The binder covers a largely hydrophobic surface of azurin, made of several loops and a short stretch of strand. Azurin is a bacterial copper protein that transfers electrons, and this one comes from Alcaligenaceae. All structures and outcomes here are model predictions, and none has been measured.

Target: MIRTSIHYGLALIVAGLVLTSAPTTAHAQACNAVVQSDDALRYTPQTIEVPRSCKDFTVTLTHSGRLPVLAMGHNWVLAKQSDMAGVARTGMLAGAAQDYIDPADRRVIAHTKVIGGGQAASVSFSVSALQPEETYAFFCTFAGHSPVMQGTLVLK

Starting nanobody, numbered sequentially rather than by an antibody scheme: EVQLVESGGGLVKPGGSLRLSCAASGFTFSLRLMAWFRQAPGKEREFVSAISRSGITYYARSVKGRFTISRDNAKNSLYLQMNSLRAEDTAVYYCAAIPLAPGPSEEDEGLYWGQGTLVTVSS

In silico complex, binder last:
Amino acid sequence: MIRTSIHYGLALIVAGLVLTSAPTTAHAQACNAVVQSDDALRYTPQTIEVPRSCKDFTVTLTHSGRLPVLAMGHNWVLAKQSDMAGVARTGMLAGAAQDYIDPADRRVIAHTKVIGGGQAASVSFSVSALQPEETYAFFCTFAGHSPVMQGTLVLK
Amino acid sequence: EVQLVESGGGLVKPGGSLRLSCAASGFTFSLRLMAWFRQAPGKEREFVSAISRSGITYYARSVKGRFTISRDNAKNSLYLQMNSLRAEDTAVYYCAAIPLAPGPSEEDEGLYWGQGTLVTVSS
């Protein structure tokens, strides 16, 4: 007989001081890039500048084409320019089941999976993996693509 | 020596037809994804059509229903039948041989392009 439930709702009105600190970034650069690929075996853009101020850098690869991954697959693979041909070779031998990357290839700094038309993929890597005096390439390791699907990445 | 030689380009009125051919030698034709690309003056290269080793066909949206790609592996030849041609189809058309896997020789691993054949659609 008689259920007594006393609920005290303490409504704390916290006048939240919204500290909107918009950073003054007049010289700040983005720590990401979008690279578009297509059915014409192209990257856009073909040069990526990575600010030295970035801890991590993120690349998003898009594929604006219509062909499926088995016919016109693309990835985004980062290595030293001098390593590009070797990485592309080992990637071709690794085959489609491994996204055209040998997982033991230590020359690969970063890579996306292989995507087909209408798909996207992203990868992030530590900027500390880059050396200022070194020349880097990004390229597609899908069989036969790297001679025409390549670009340069520079640490700024 | 690898060769891809396009032919069959020319001047045609809007609504007309042309048949392009690409004769290939110096690599294993039957192992390739074969494709047509085009480039109009002042524009970037554009994908037109492709045909797989097994005969599966692909088309750019702008040409689907008007163009038909085919291949004859016995003749090492690629074809593009172009119907209902429009002024926007004016371009140099390139044949390409795209590898899909390592081949038995070095010539089977390269991406190859022809020199192109000009198609002009003009009244």

The binder's framework residues Phe37, Phe47 and Trp113 cover target Asp39, Ala40 and Leu41, while binder Glu44 forms a salt bridge with target Arg42. All three CDR loops also touch azurin. Each design is built on and compared with the reference, the best design so far, initially this nanobody.

Design 1 is Y58F+I98R+L111Q. In CDR2, Tyr58 lies against target Leu67 and Pro68; in CDR3, Ile98 grazes target Met72 and His145, and Leu111 meets target Leu41. Predicted affinity is far lower, with no reliable pose. Polar side chains may suit this greasy surface poorly.

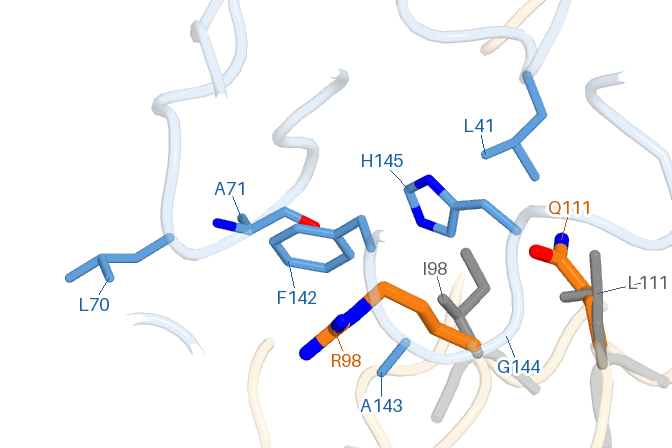
I98R and L111Q overlaid on the reference pose near target Leu41 and His145, with old side chains gray, new ones orange and target residues blue. In every panel, a dashed line is a polar contact in that particular model; the description keeps to bonds found in a majority of the models.

Design 2, Y58E+P99V+L100Y, changes Tyr58 along with CDR3's Pro99, which rests on target Ala143 and Gly144, and Leu100, which contacts target Phe142. Computed binding goes down sharply. The binder cannot be placed confidently, perhaps because a charge faces nonpolar residues or CDR3 loses proline's rigidity.

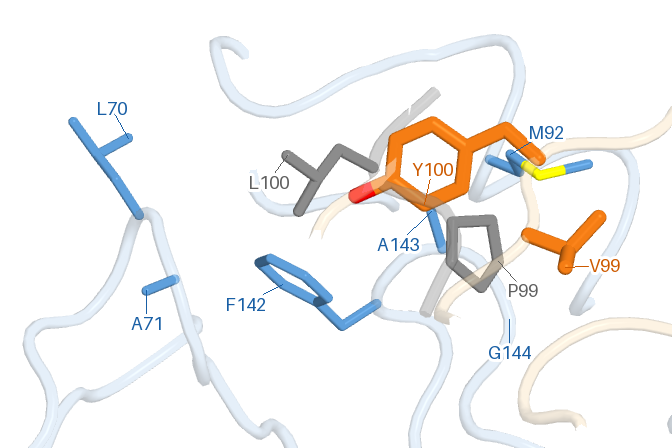
L100Y and P99V overlaid on the reference pose near target Phe142, Ala143 and Gly144.

Design 3, Y58E+P99I+E109T, revisits two of those positions and replaces CDR3's Glu109, which leans on target Met92. Predicted binding is greatly reduced. No dependable pose emerges, and the same explanations could apply.

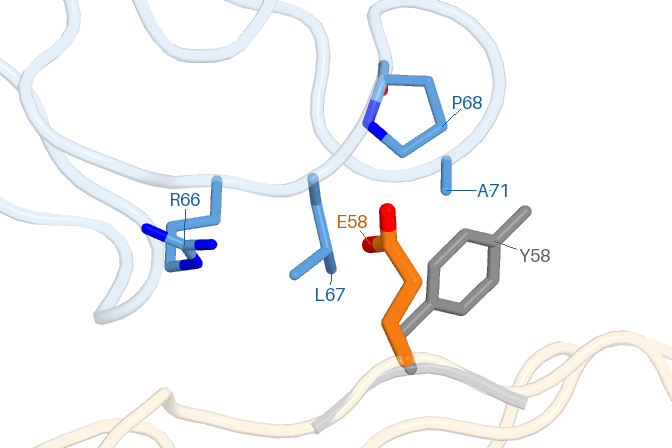
Y58E overlaid on the reference pose beside target Leu67 and Pro68.

Design 4, Y58L+L100M, alters the side chains facing target Leu67, Pro68 and Phe142. Predicted affinity is much lower, and the pose is uncertain. Both replacements are hydrophobic, which suggests that shape matters too.

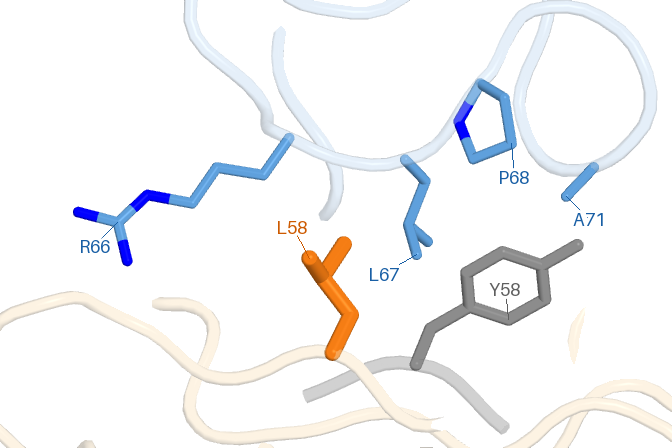
Y58L beside target Arg66, Leu67 and Pro68.

Design 5, Y58N+I98Y+P99V, replaces the ring on target Pro68, the light contact with target Met72 and the proline on target Ala143. Computed binding falls steeply. Without a trustworthy pose, lost packing and a crowded CDR3 are only possibilities.

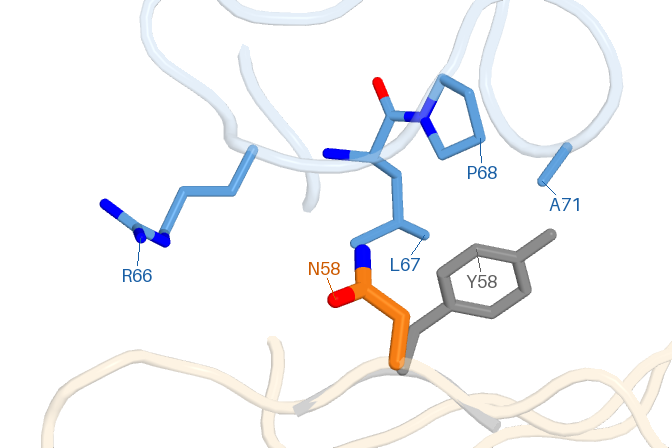
Y58N overlaid on the reference pose near target Leu67 and Pro68.

Design 6, L33N+Y58R+L100F, mutates CDR1's Leu33, which sits against target Ala71, together with binder Tyr58 and Leu100. Predicted binding is strongly reduced, with no settled placement. Asparagine and arginine may be poor partners for this nonpolar target loop.

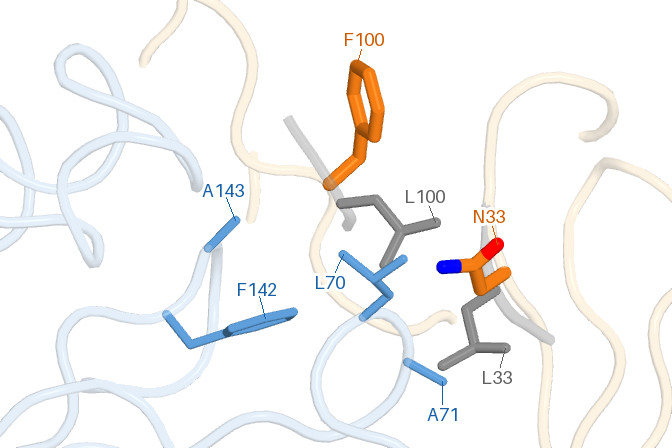
L100F and L33N overlaid on the reference pose near target Ala71 and Phe142.

Design 7, P99V+L100K+L111I, changes CDR3's contacts with target Leu41 and Phe142 through Gly144. Predicted affinity is far lower, and again no pose is convincing. Binder Tyr58 is intact, so disturbing CDR3 appears sufficient to upset the interface.

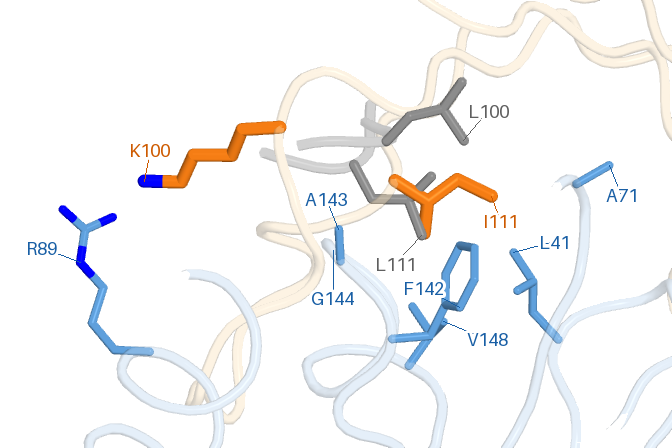
L111I and L100K overlaid on the reference pose near target Leu41 and Phe142.

Design 8, Y58F+I98V, removes the hydroxyl from the ring on target Leu67 and Pro68 and shortens the side chain near target Met72. Computed binding goes down. Binder Phe58 keeps both partners and Val98 brushes target Ala71 and Met72, but binder Pro102 loses its packing against target Met92. Either small deletion might shift the fit.

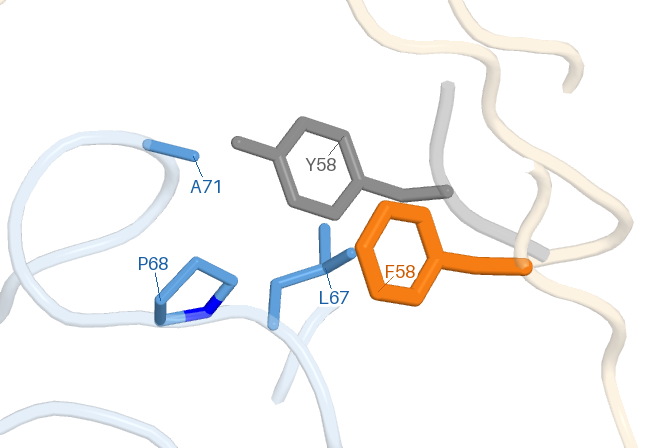
Y58F beside target Leu67, Pro68 and Ala71.

Design 9 is Y58M+A101Y+P102V. Besides Tyr58, it replaces CDR3's Ala101, which just reaches target Ala143, and Pro102, which lies on target Met92. Predicted binding is much reduced. The pose is unresolved; losing the CDR2 ring or enlarging the alanine could be responsible.

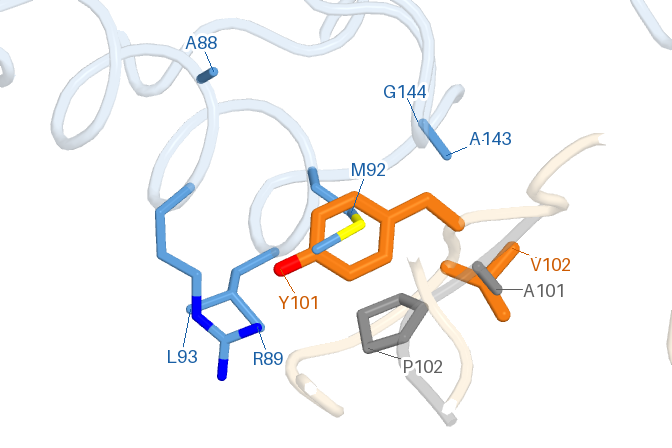
A101Y and P102V overlaid on the reference pose near target Met92 and Ala143.

Design 10, L33N+I98F+P99Q, changes residues that touch target Ala71, Met72 and Ala143, respectively. Computed binding drops a long way, leaving no credible pose. Two polar amides replacing nonpolar contacts are a plausible cause.

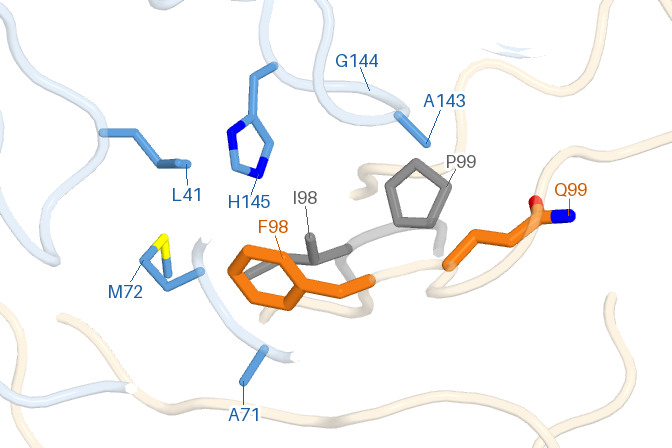
P99Q and I98F near target Met72, Ala143 and Gly144.

Design 11, Y58P+L111D, replaces the tyrosine on target Leu67 and the leucine on target Leu41. Predicted affinity is far lower, and new contacts cannot be assigned. Proline may distort the backbone, and aspartate would probably be costly to bury.

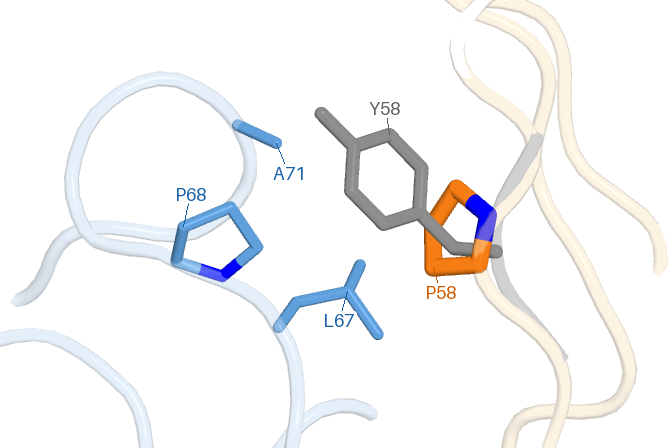
Y58P overlaid on the reference pose beside target Leu67 and Pro68.

Design 12, L100I+L111F, exchanges the leucines on target Phe142 and Leu41. Predicted binding is reduced. Binder Ile100 trades its packing for a backbone hydrogen bond to target Tyr100, while binder Phe111 contacts target Leu41 and Gly144. These gains may not repay the lost contact with target Phe142.

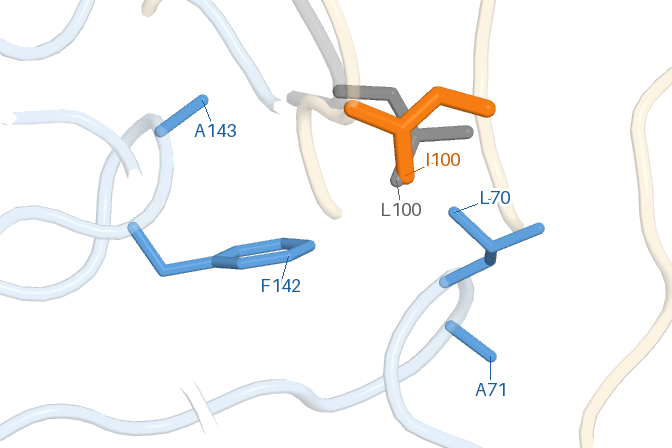
L100I near target Leu70, Ala71 and Phe142.

Design 13, still built on the starting nanobody, is P102V+G103R. Binder Pro102 touches target Met92, while neighbouring Gly103 has no consistent partner. Predicted affinity is higher, and this becomes the reference. Binder Val102 now lies against target Leu70, and binder Ala101 forms a backbone-to-backbone hydrogen bond with that leucine, nestling against it and target Phe142. CDR3 seems to have rearranged. Arg103 makes no lasting contact, but replacing either proline or glycine can reshape a loop, so neither mutation can be singled out.

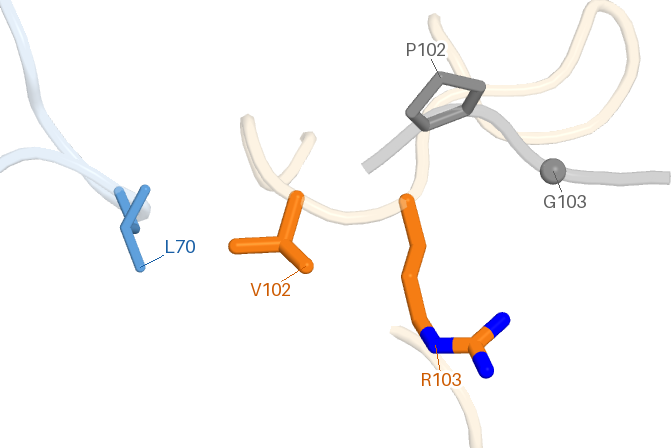
P102V and G103R near target Leu70, with the previous binder overlaid on the new pose.

Design 14 adds A50Y+L100F+A101M. In this reference, CDR2's Ala50 skims target Leu67, binder Leu100 rests on target Ala71, and binder Ala101 holds target Leu70 and Phe142. Computed binding goes down sharply. Binder Tyr50 reaches target Ala71, but Phe100 only grazes target Leu70 and Tyr100, and binder Met101 has no stable contact. The added bulk probably pushes CDR3 away from its backbone hydrogen bond.

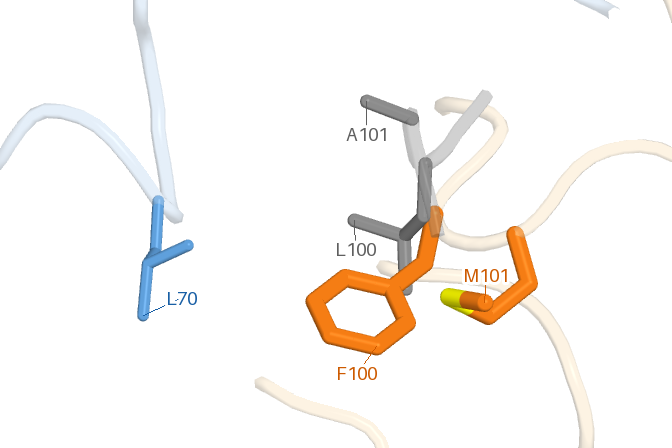
A101M and L100F near target Leu70, with the reference binder overlaid on the new pose.

Design 15 adds L33M+S105H+E109M to design 13. Binder Leu33 now only brushes target Ala71, CDR3's Ser105 has no regular partner, and Glu109 contacts target Met92. Predicted binding is improved, making this the reference. Binder Met33 spans target Pro68 and Ala71, whereas binder His105 finds no steady partner and Met109 scarcely reaches target Ala143. Elsewhere, binder Tyr59 gains a backbone hydrogen bond to target Arg66, and binder Ile98 settles against target Ala71. The longer reach of Met33 is a plausible explanation, though no design isolates it.

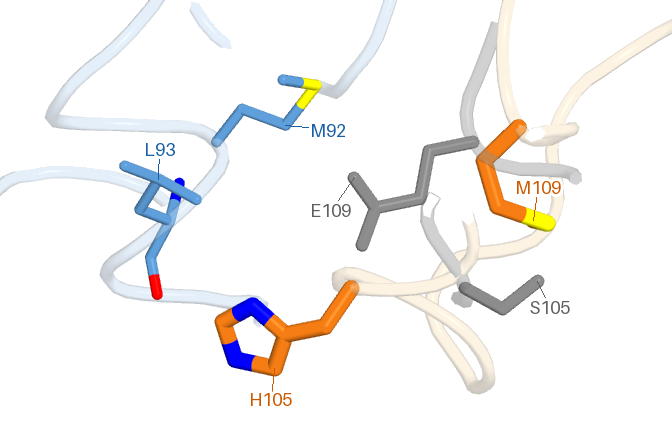
E109M and S105H with target Met92 and Leu93.

Design 16 adds Y59F+I98L+L111W, changing the binder residues that hold target Arg66 and Ala71, plus the leucine now spanning target Leu41 and Gly144. Predicted affinity is much lower. Binder Trp111 additionally reaches target Met72, but binder Phe59 and Leu98 keep only glancing contacts. Binder Arg45 loses a hydrogen bond to target Leu41, and binder Ala50 and Ala101 lose packing against target Leu67 and Leu70, respectively. The large indole may wedge the surfaces apart.

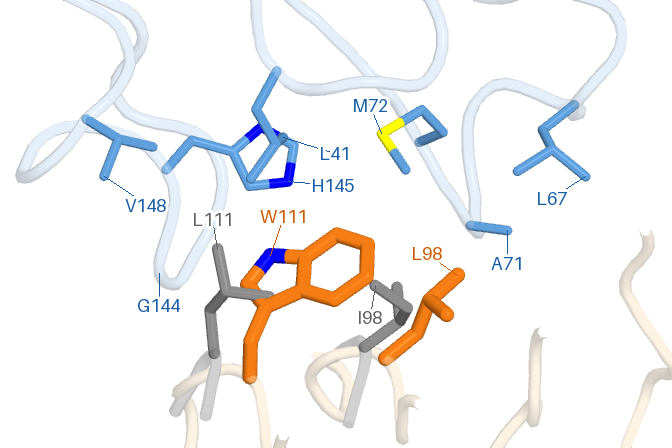
L111W and I98L near target Leu41, Met72 and Gly144.

The best overall is design 15, carrying L33M+P102V+G103R+S105H+E109M. Its predicted affinity is far higher than the starting nanobody's, and its interface is modelled with moderate confidence.

Final sequence: EVQLVESGGGLVKPGGSLRLSCAASGFTFSLRMMAWFRQAPGKEREFVSAISRSGITYYARSVKGRFTISRDNAKNSLYLQMNSLRAEDTAVYYCAAIPLAVRPHEEDMGLYWGQGTLVTVSS

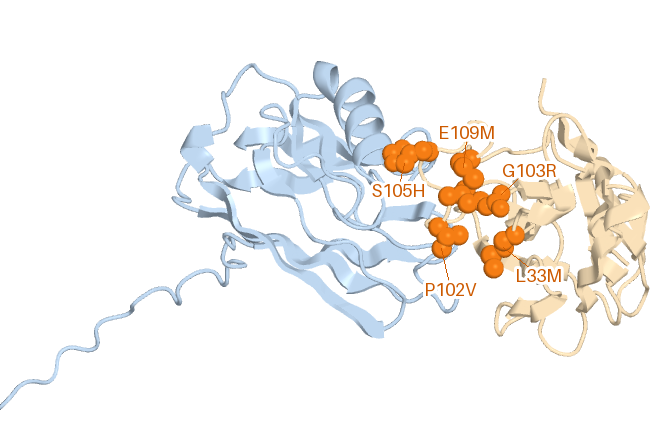
The final complex, with azurin pale blue, the binder pale orange and side chains that differ from the start as orange spheres.

Against this surface, the predictions favor closely fitted nonpolar side chains supported by backbone hydrogen bonds. The framework, never varied here, supplies aromatic Phe37, Phe47 and Trp113 around target Ala40 and Leu41, with binder Glu44 and Arg45 engaging target Arg42. Along the target loop from Arg66 to Ala71, the preferred binder has flexible Met33, small Ala50, aromatic Tyr58 and a backbone bond from Tyr59. In CDR3 it keeps Pro99 and aliphatic Ile98, Leu100 and Leu111, and carries Val102 with Arg103, apparently letting small Ala101 pair with target Leu70.

The predictions disfavor polar or charged replacements at the nonpolar contacts, and extra bulk at binder positions 50, 98, 100, 101 and 111. Every design replacing binder Tyr58 or Pro99 also fares worse. Because all mutations come in combinations, these preferences for single positions remain inferences.